# Designing a nanobody against AlgA

The target is the alginate biosynthesis protein AlgA from Variovorax.

Target sequence: MKPGEALSLQYHHKRAEHWVVVQGTAIVQIGDVEHKTLPGEYRYIPLKEKHRLTNIGQDELVLIEVQCGSYLGEDDIVRLVDTYGRV

Starting nanobody, numbered sequentially along the chain: QVQLVESGGGLVQPGGSLRLSCVASGFTFSDTYDNWFRQAPGKEREFVAGVFTDGPTTYYADSVKGRFTVSRDDAKNTVYLQMNSLKPEDTGVYYCKRFYLNYGYELWGQGTQVTVSS

Co-folded model of the target and the binder:
């Protein structure tokens, strides 16, 4: 993830996620709370919890994501702002 | 097709202010993260500020926090960068970037020169 990139605000019905930042500086939004996350730091994203990853640093952001749950398909994504520009 | 066009650059004295505009043409309503970057001569392009379309959420590089403000006017499909208390270190070409969150695409403007000099 390059500087000036982010994920859409999203949640999953059937999976939780574990994020470890390897390189760079992120803001990890979980629910209504933002967490500045540095290399080596860990965030747990519960099932059905809204979250967003944003690169706030000047370097490429690299993280490891582990998906855990009953269904890991890429179609298990609900984007909270997709009603206005989804193509 | 969407194009991004920056304007508002120029020569200004230290302590002065400028307001940059980035107008997007060929309107496409989408979930975006719009950014300002800058590049000084001989340096890498650096992130300055960003704003999401889904709300007033904004982020700033540490070097500009408290002096610069990024904003949007959705009716005009325009992103602004208000730059106050300008310093010679702020000199460079300022670029607007639109990042499409759902597709991982980005568009860049051509840049506008900002020069802070006595």
């Amino acid at each position: 993830m390059k500087p000036g990139e982010a994920l859409s605000l999203q949640y999953h019905h059937k999976r939780a996620e574990h994020w470890v930042v390897v390189q760079g500086t992120a803001i990890v939004q979980i629910g209504d709370v933002e967490h500045k996350t540095l290399p080596g730091e860990y965030r747990y994203i519960p099932l059905k919890e809204k979250h967003r990853l944003t690169n706030i640093g000047q370097d490429e952001l690299v993280l490891i994501e582990v998906q855990c749950g009953s269904y890991l398909g890429e179609d298990d994504i609900v984007r909270l702002v997709d009603t206005y520009g989804r193509v | 097709q969407v194009q991004l066009v920056e304007s508002g650059g120029g020569l200004v004295q230290p302590g002065g202010s400028l307001r940059l505009s980035c107008v997007a043409s060929g309107f496409t309503f989408s979930d975006t993260y719009d950014n300002w970057f800058r590049q000084a001569p001989g340096k890498e392009r650096e992130f300055v500020a960003g704003v999401f379309t889904d709300g007033p959420t904004t982020y700033y590089a540490d070097s500009v926090k408290g002096r610069f403000t990024v904003s949007r006017d959705d009716a005009k499909n325009t992103v602004y960068l208000q730059m106050n208390s300008l310093k010679p270190e702020d000199t460079g070409v300022y670029y607007c970037k639109r990042f499409y969150l759902n597709y991982g695409y980005e568009l860049w403007g051509q840049g506008t020169q900002v020069t802070v000099s006595s």

All structures and outcomes here are computed predictions, untested by experiment.

## The binding loops and their target partners

What happens if the binder changes phenylalanine 29 to tyrosine, serine 30 to histidine, phenylalanine 99 to serine and leucine 101 to methionine? Phe29 grazes target Tyr84 and Gly85, Ser30 has no steady partner, Phe99 meets target Glu5, and Leu101 covers target Ala6 and Ser8. Predicted affinity decreases sharply, so the starting design remains the baseline. No reliable pose emerges, perhaps because the hold on the target's Glu5 loop weakens.

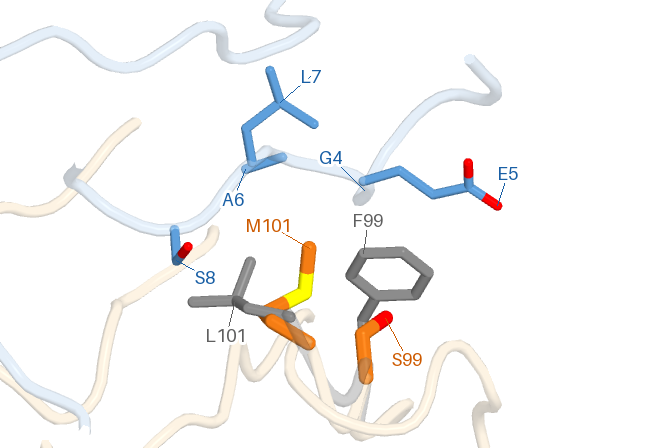
Leucine 101 to methionine and phenylalanine 99 to serine are overlaid on the baseline pose near target Glu5, Ala6 and Ser8, with old side chains gray, new ones orange and target residues blue. Throughout, dashed lines are the polar contacts of just the one model drawn; the text follows the consensus of the predictions, so the two can differ.

What about serine 30 to glycine, aspartate 54 to phenylalanine, tyrosine 59 to leucine and leucine 101 to isoleucine? Asp54 forms a salt bridge with target Arg52 and touches Val81. Tyr59 hydrogen-bonds to target Glu34 and lies against Ile27, Thr54 and Ile56. This mutant is far inferior by the score. Its placement is uncertain, possibly because both polar links are removed.

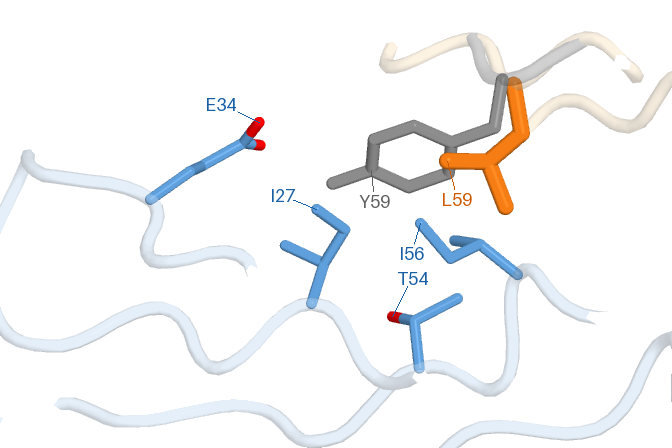
Tyrosine 59 to leucine is overlaid near target Ile27, Glu34 and Ile56.

How does the binder respond to phenylalanine 29 to leucine, tyrosine 33 to leucine and leucine 101 to lysine? Tyr33 rests on target Gly4, Glu5 and Thr54. The mutant underperforms in silico. It has no dependable pose, but leucine may cover that surface less well than a flat ring.

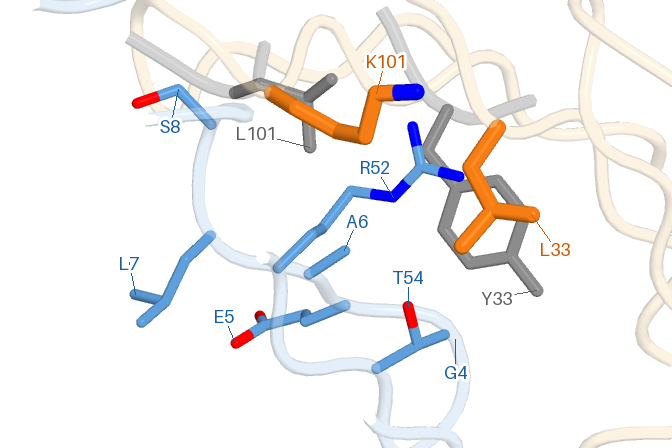
Leucine 101 to lysine and tyrosine 33 to leucine appear with target Gly4 through Ser8 and Thr54.

What follows from aspartate 54 to arginine with tyrosine 59 to valine? The old residues pair with target Arg52 and Glu34, respectively. The predicted effect is strongly negative. No clear binding mode remains; repulsion between the arginines and loss of the tyrosine are both plausible causes.

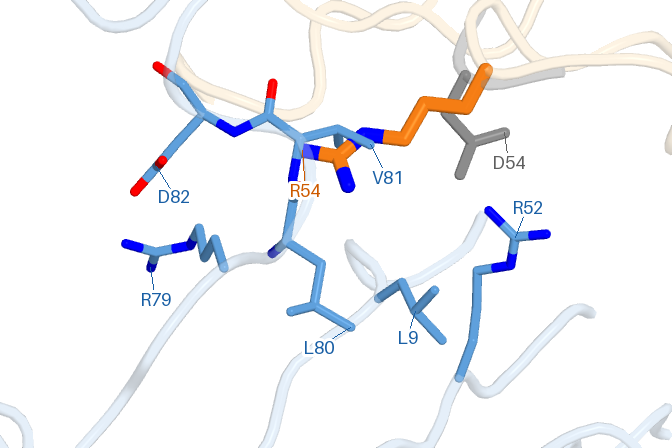
Aspartate 54 to arginine is overlaid near target Arg52 and Val81.

And serine 30 to threonine, aspartate 54 to lysine and phenylalanine 99 to methionine? Here the steady contacts are Asp54's with target Arg52 and Val81, and Phe99's with target Glu5. The combination is predicted to be damaging. The pose is unresolved, though lysine would again bring a positive charge toward target Arg52.

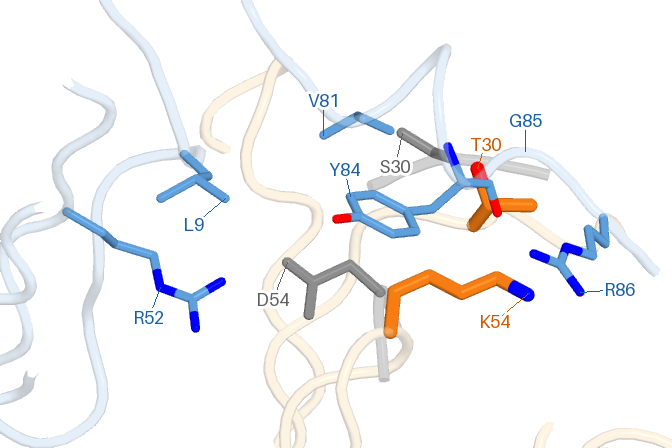
Aspartate 54 to lysine and serine 30 to threonine appear with target Arg52, Val81 and Tyr84.

How do tyrosine 33 to phenylalanine, phenylalanine 99 to histidine and glutamate 106 to aspartate fare? Both old rings touch target Glu5, and Glu106 holds a like charge near it. Predicted affinity increases, and this mutant becomes the baseline. Phe33 keeps the tyrosine's packing, Asp106 stays near the same acid, and His99 adds a hydrogen bond to the backbone of target Ala6. That bond may explain the gain, although the replacements are not tested separately.

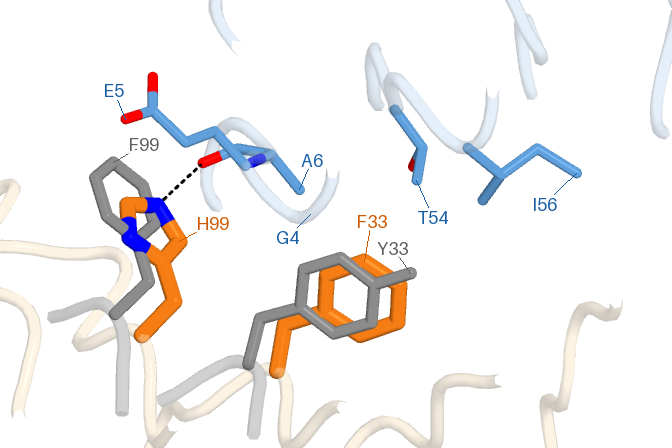
Tyrosine 33 to phenylalanine and phenylalanine 99 to histidine appear with target Gly4, Glu5 and Ala6.

What comes of phenylalanine 52 to leucine with histidine 99 to valine? Phe52 lies against target Ala6, Arg52 and Thr54, while His99 bonds to the target backbone. The mutant underperforms badly in silico. It cannot be placed reliably, and valine's inability to form the histidine's hydrogen bond may contribute.

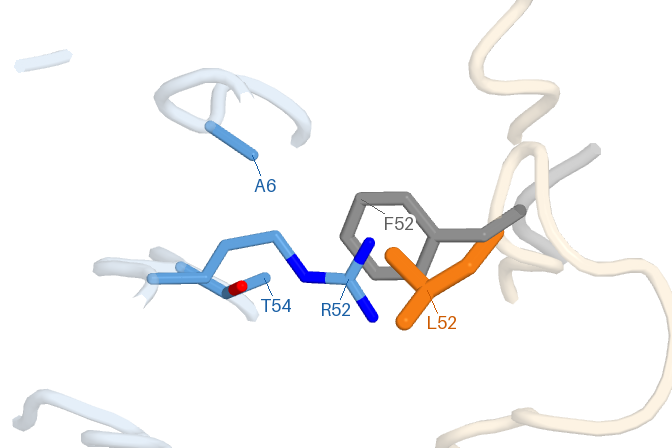
Phenylalanine 52 to leucine is overlaid near target Ala6, Arg52 and Thr54.

## The target's strands and neighboring surface

What do threonine 57 to arginine and leucine 101 to threonine do? Thr57 only brushes target Glu34 and Arg52; Leu101 covers target Ala6, Leu7 and Ser8. The pair is superior by the score and is carried forward. Arg57 forms a salt bridge with target Glu34 and a hydrogen bond to the backbone of target Asp32, while Thr101 retains target Ala6 and Leu7. The new polar links may outweigh Arg57's closeness to target Arg52 and some lost Tyr59 packing.

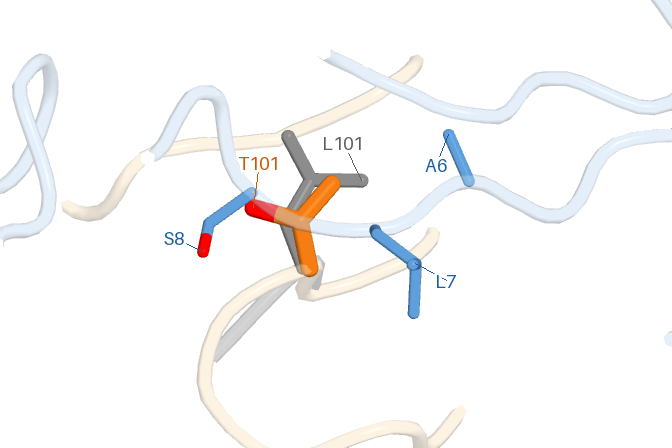
Leucine 101 to threonine appears with target Ala6, Leu7 and Ser8.

What if the replacements are phenylalanine 29 to leucine, aspartate 31 to lysine and tyrosine 59 to threonine? Phe29 touches target Tyr84, Asp31 target Val81, and Tyr59 target Glu34 and Ile56. Predicted affinity decreases greatly. Without a trustworthy pose the cause is uncertain, but threonine is probably too short to reproduce the tyrosine's contacts.

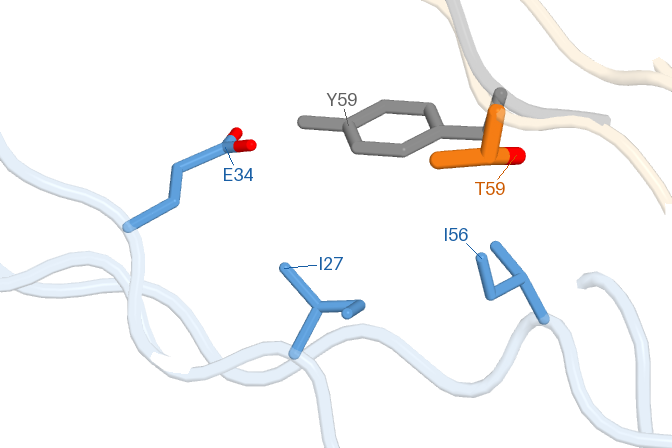
Tyrosine 59 to threonine is overlaid near target Glu34 and Ile56.

How about threonine 28 to tryptophan, phenylalanine 29 to leucine, phenylalanine 33 to tryptophan and asparagine 102 to tyrosine? Thr28 has no steady partner, Phe33 covers target Gly4, Glu5, Thr54 and Ile56, and Asn102 meets target Arg79 and hydrogen-bonds to Asp82. The set is predicted to be very damaging. Trp33 additionally reaches target Ala6 and Asn55, and Tyr102 makes a backbone hydrogen bond with target Ser8, but the bonds to target Asp82 and Asp32 disappear. These mixed changes do not readily explain so large a drop.

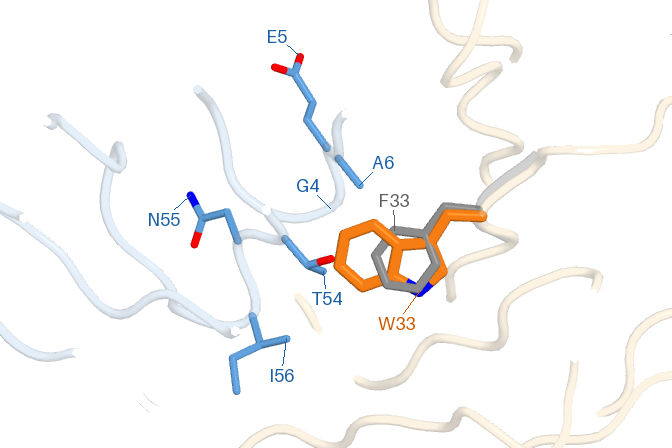
Phenylalanine 33 to tryptophan appears with target Gly4, Ala6, Thr54 and Asn55.

What results from threonine 28 to leucine, asparagine 35 to histidine and phenylalanine 52 to glutamine? Asn35 sits against target Gly4, and Phe52 against target Ala6, Arg52 and Thr54. By the score, the mutant is far inferior. No convincing complex is modelled; histidine may crowd the glycine, or glutamine may be too polar for its site.

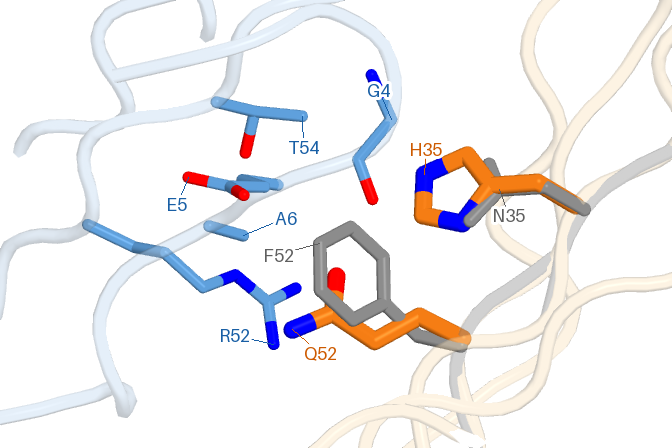
Phenylalanine 52 to glutamine and asparagine 35 to histidine are overlaid near target Gly4, Ala6 and Arg52.

Where do phenylalanine 52 to isoleucine, aspartate 54 to leucine, tyrosine 100 to aspartate and asparagine 102 to isoleucine lead? Phe52 and Asp54 both engage target Arg52, Tyr100 has no steady contact, and Asn102 meets target Arg79 and Asp82. The mutant outperforms the baseline in silico and takes its place. Ile52 keeps only target Arg52, Asp100 stays unengaged, and Ile102 lies on target Arg79 and Val81. Leu54 trades the salt bridge for a backbone hydrogen bond with target Arg52 and packing against target Leu9, Leu80 and Val81. Thr101 also gains a bond between its backbone and that of target Ser8. Better coverage of the hydrophobic patch plausibly helps offset the lost charge pair.

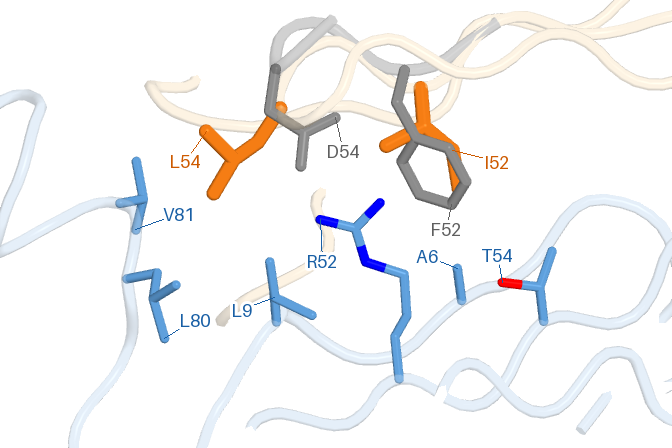
Aspartate 54 to leucine and phenylalanine 52 to isoleucine appear with target Leu9, Arg52, Leu80 and Val81.

What is the effect of phenylalanine 33 to tryptophan, isoleucine 52 to tyrosine, leucine 54 to phenylalanine and isoleucine 102 to leucine? The old residues cover the target's Gly4 loop, Arg52 and the patch around Val81. The predicted effect is heavily negative. The binder finds no settled position, perhaps because the larger rings crowd the interface.

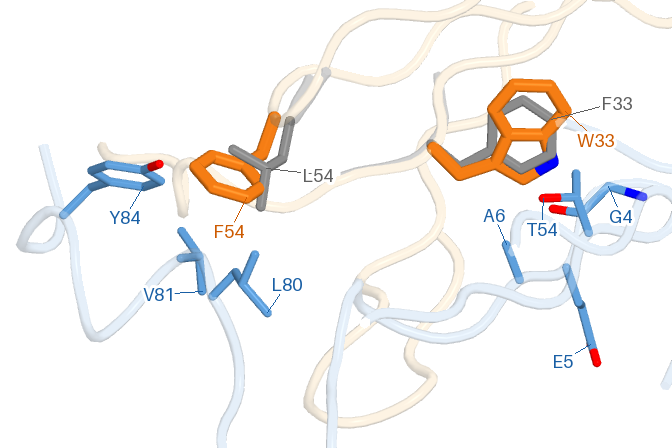
Phenylalanine 33 to tryptophan and leucine 54 to phenylalanine appear with target Gly4, Leu80 and Val81.

How does a mutant with serine 30 to threonine, arginine 57 to methionine and isoleucine 102 to valine compare? Ser30 grazes target Val81, Ile102 touches target Arg79 and Val81, and Arg57 bonds to target Gln29, Asp32 and Glu34. Predicted affinity decreases steeply. The geometry is uncertain, but uncharged methionine cannot keep the salt bridge, a likely cost.

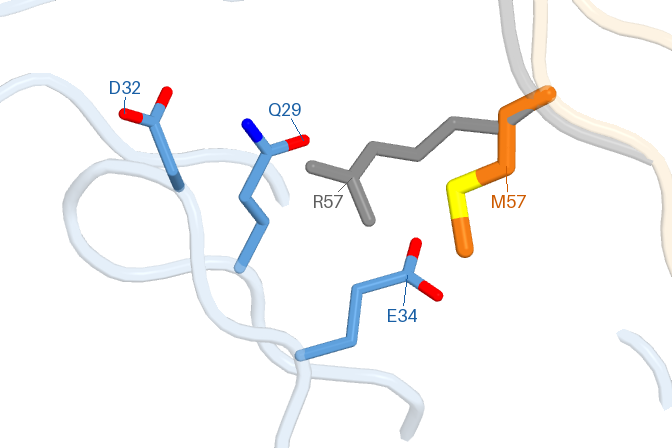
Arginine 57 to methionine is overlaid near target Gln29, Asp32 and Glu34.

What about serine 30 to asparagine, arginine 57 to tryptophan and tyrosine 59 to asparagine? Arg57 and Tyr59 both hold target Glu34. These replacements are predicted to be severely damaging. No reliable pose is found, possibly because that acid loses both partners.

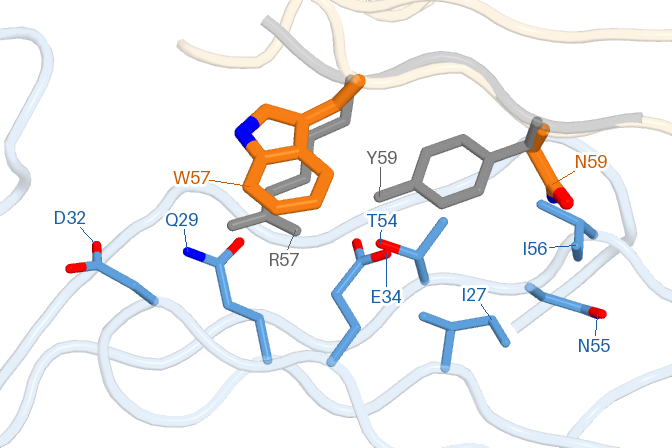
Tyrosine 59 to asparagine and arginine 57 to tryptophan are overlaid near target Asp32, Glu34 and Ile56.

## Around target Val81 and Ser8

What happens with serine 30 to glycine, threonine 32 to tyrosine and glycine 55 to serine? Only Ser30 has even a faint contact, with target Val81. The predicted effect is positive, and all three join the baseline. The new residues add no contacts themselves. Elsewhere, Phe29 settles on target Val81 and Tyr84 and Asp31 bonds to the backbone of target Leu9, while Leu54 loses its bond to target Arg52 and Tyr59 leaves target Thr54. An indirect change in loop shape may be responsible.

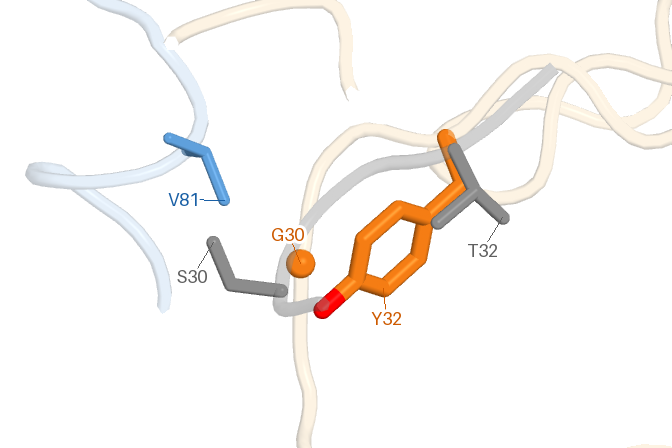
Serine 30 to glycine and threonine 32 to tyrosine appear with target Val81.

How do tyrosine 59 to leucine and threonine 101 to leucine fare? Tyr59 hydrogen-bonds to target Glu34, and Thr101 pairs backbone to backbone with target Ser8. The mutant greatly underperforms in silico. Leu59 touches only target Ile56, Leu101 keeps the packing without the backbone bond, and Asp31 exchanges its links to target Leu9 and Arg52 for one to Ser8. The net loss of polar contacts is the probable reason.

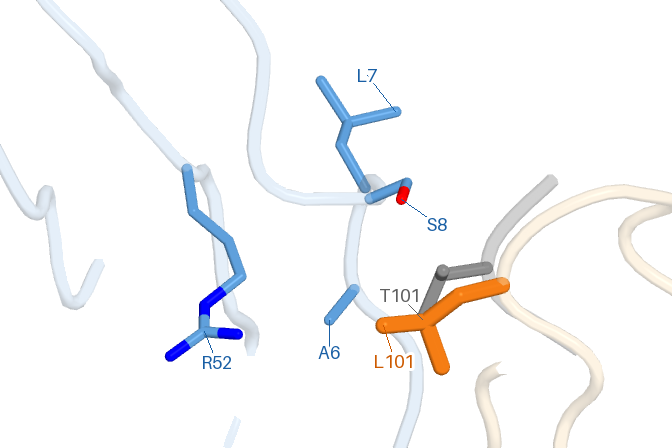
Threonine 101 to leucine appears with target Ala6, Leu7 and Ser8.

What follows from phenylalanine 29 to leucine, glycine 30 to tryptophan and aspartate 31 to tryptophan? All three old residues lie by target Val81, and Asp31 also bonds to target Leu9 and Arg52. The mutant is much inferior by the score. Its pose is undetermined; added bulk and the missing salt bridge could both matter.

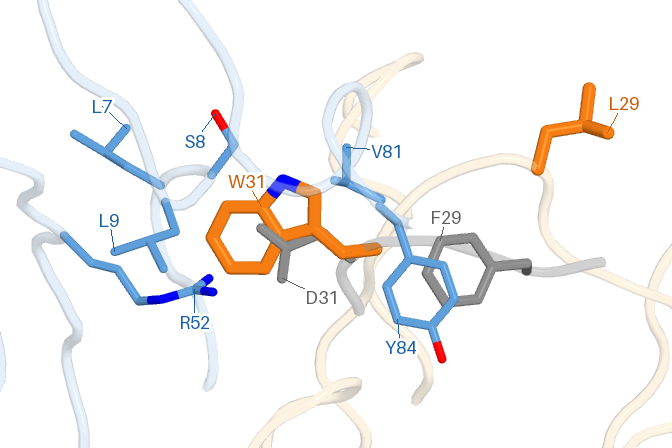
Aspartate 31 to tryptophan and phenylalanine 29 to leucine are overlaid near target Leu9, Arg52, Val81 and Tyr84.

## The whole interface

The best design is the baseline that gains Gly30, Tyr32 and Ser55, and it also carries Phe33, Ile52, Leu54, Arg57, His99, Asp100, Thr101, Ile102 and Asp106. It is far superior to the start by the score, with a confidently predicted interface.

Final sequence: QVQLVESGGGLVQPGGSLRLSCVASGFTFGDYFDNWFRQAPGKEREFVAGVITLSPRTYYADSVKGRFTVSRDDAKNTVYLQMNSLKPEDTGVYYCKRHDTIYGYDLWGQGTQVTVSS

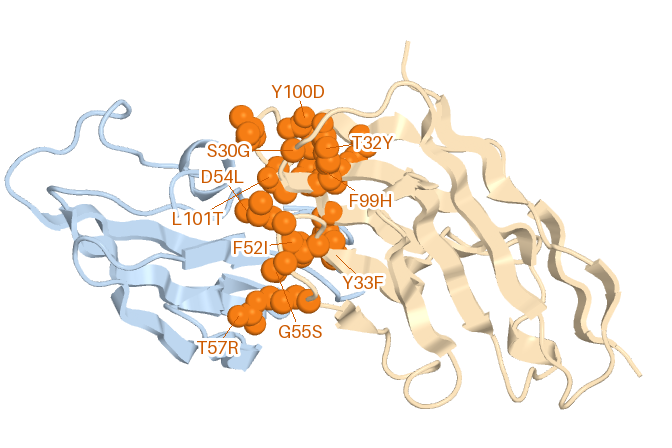
The final complex shows the target in pale blue and the binder in pale orange, with side chains that differ from the start as orange spheres.

Along the target's Pro3 to Ser8 loop, the predictions favor close packing combined with hydrogen bonds to the backbone. Binder Phe33, Phe37 and Phe47 supply flat rings, the polar side chains of Asn35, Lys97 and His99 supply bonds, and small Thr101 pairs through its own backbone. At target Glu34, they favor a long positive side chain at binder position 57 and tyrosine at 59. Around target Arg52 and the Arg79 to Val81 patch, they favor branched hydrophobic residues at binder positions 52, 54 and 102, with a ring at 29 and an acid at 31 to pair with the arginine.

The predictions argue against losing binder Tyr59, Arg57 or Asp31, placing tryptophan at 33, or putting a positive charge or phenylalanine at 54. Exact shape may matter too, since mutants with leucine at 52, or leucine or valine at 102, underperform in silico. Every mutant combines replacements, so these preferences for single positions remain inferences.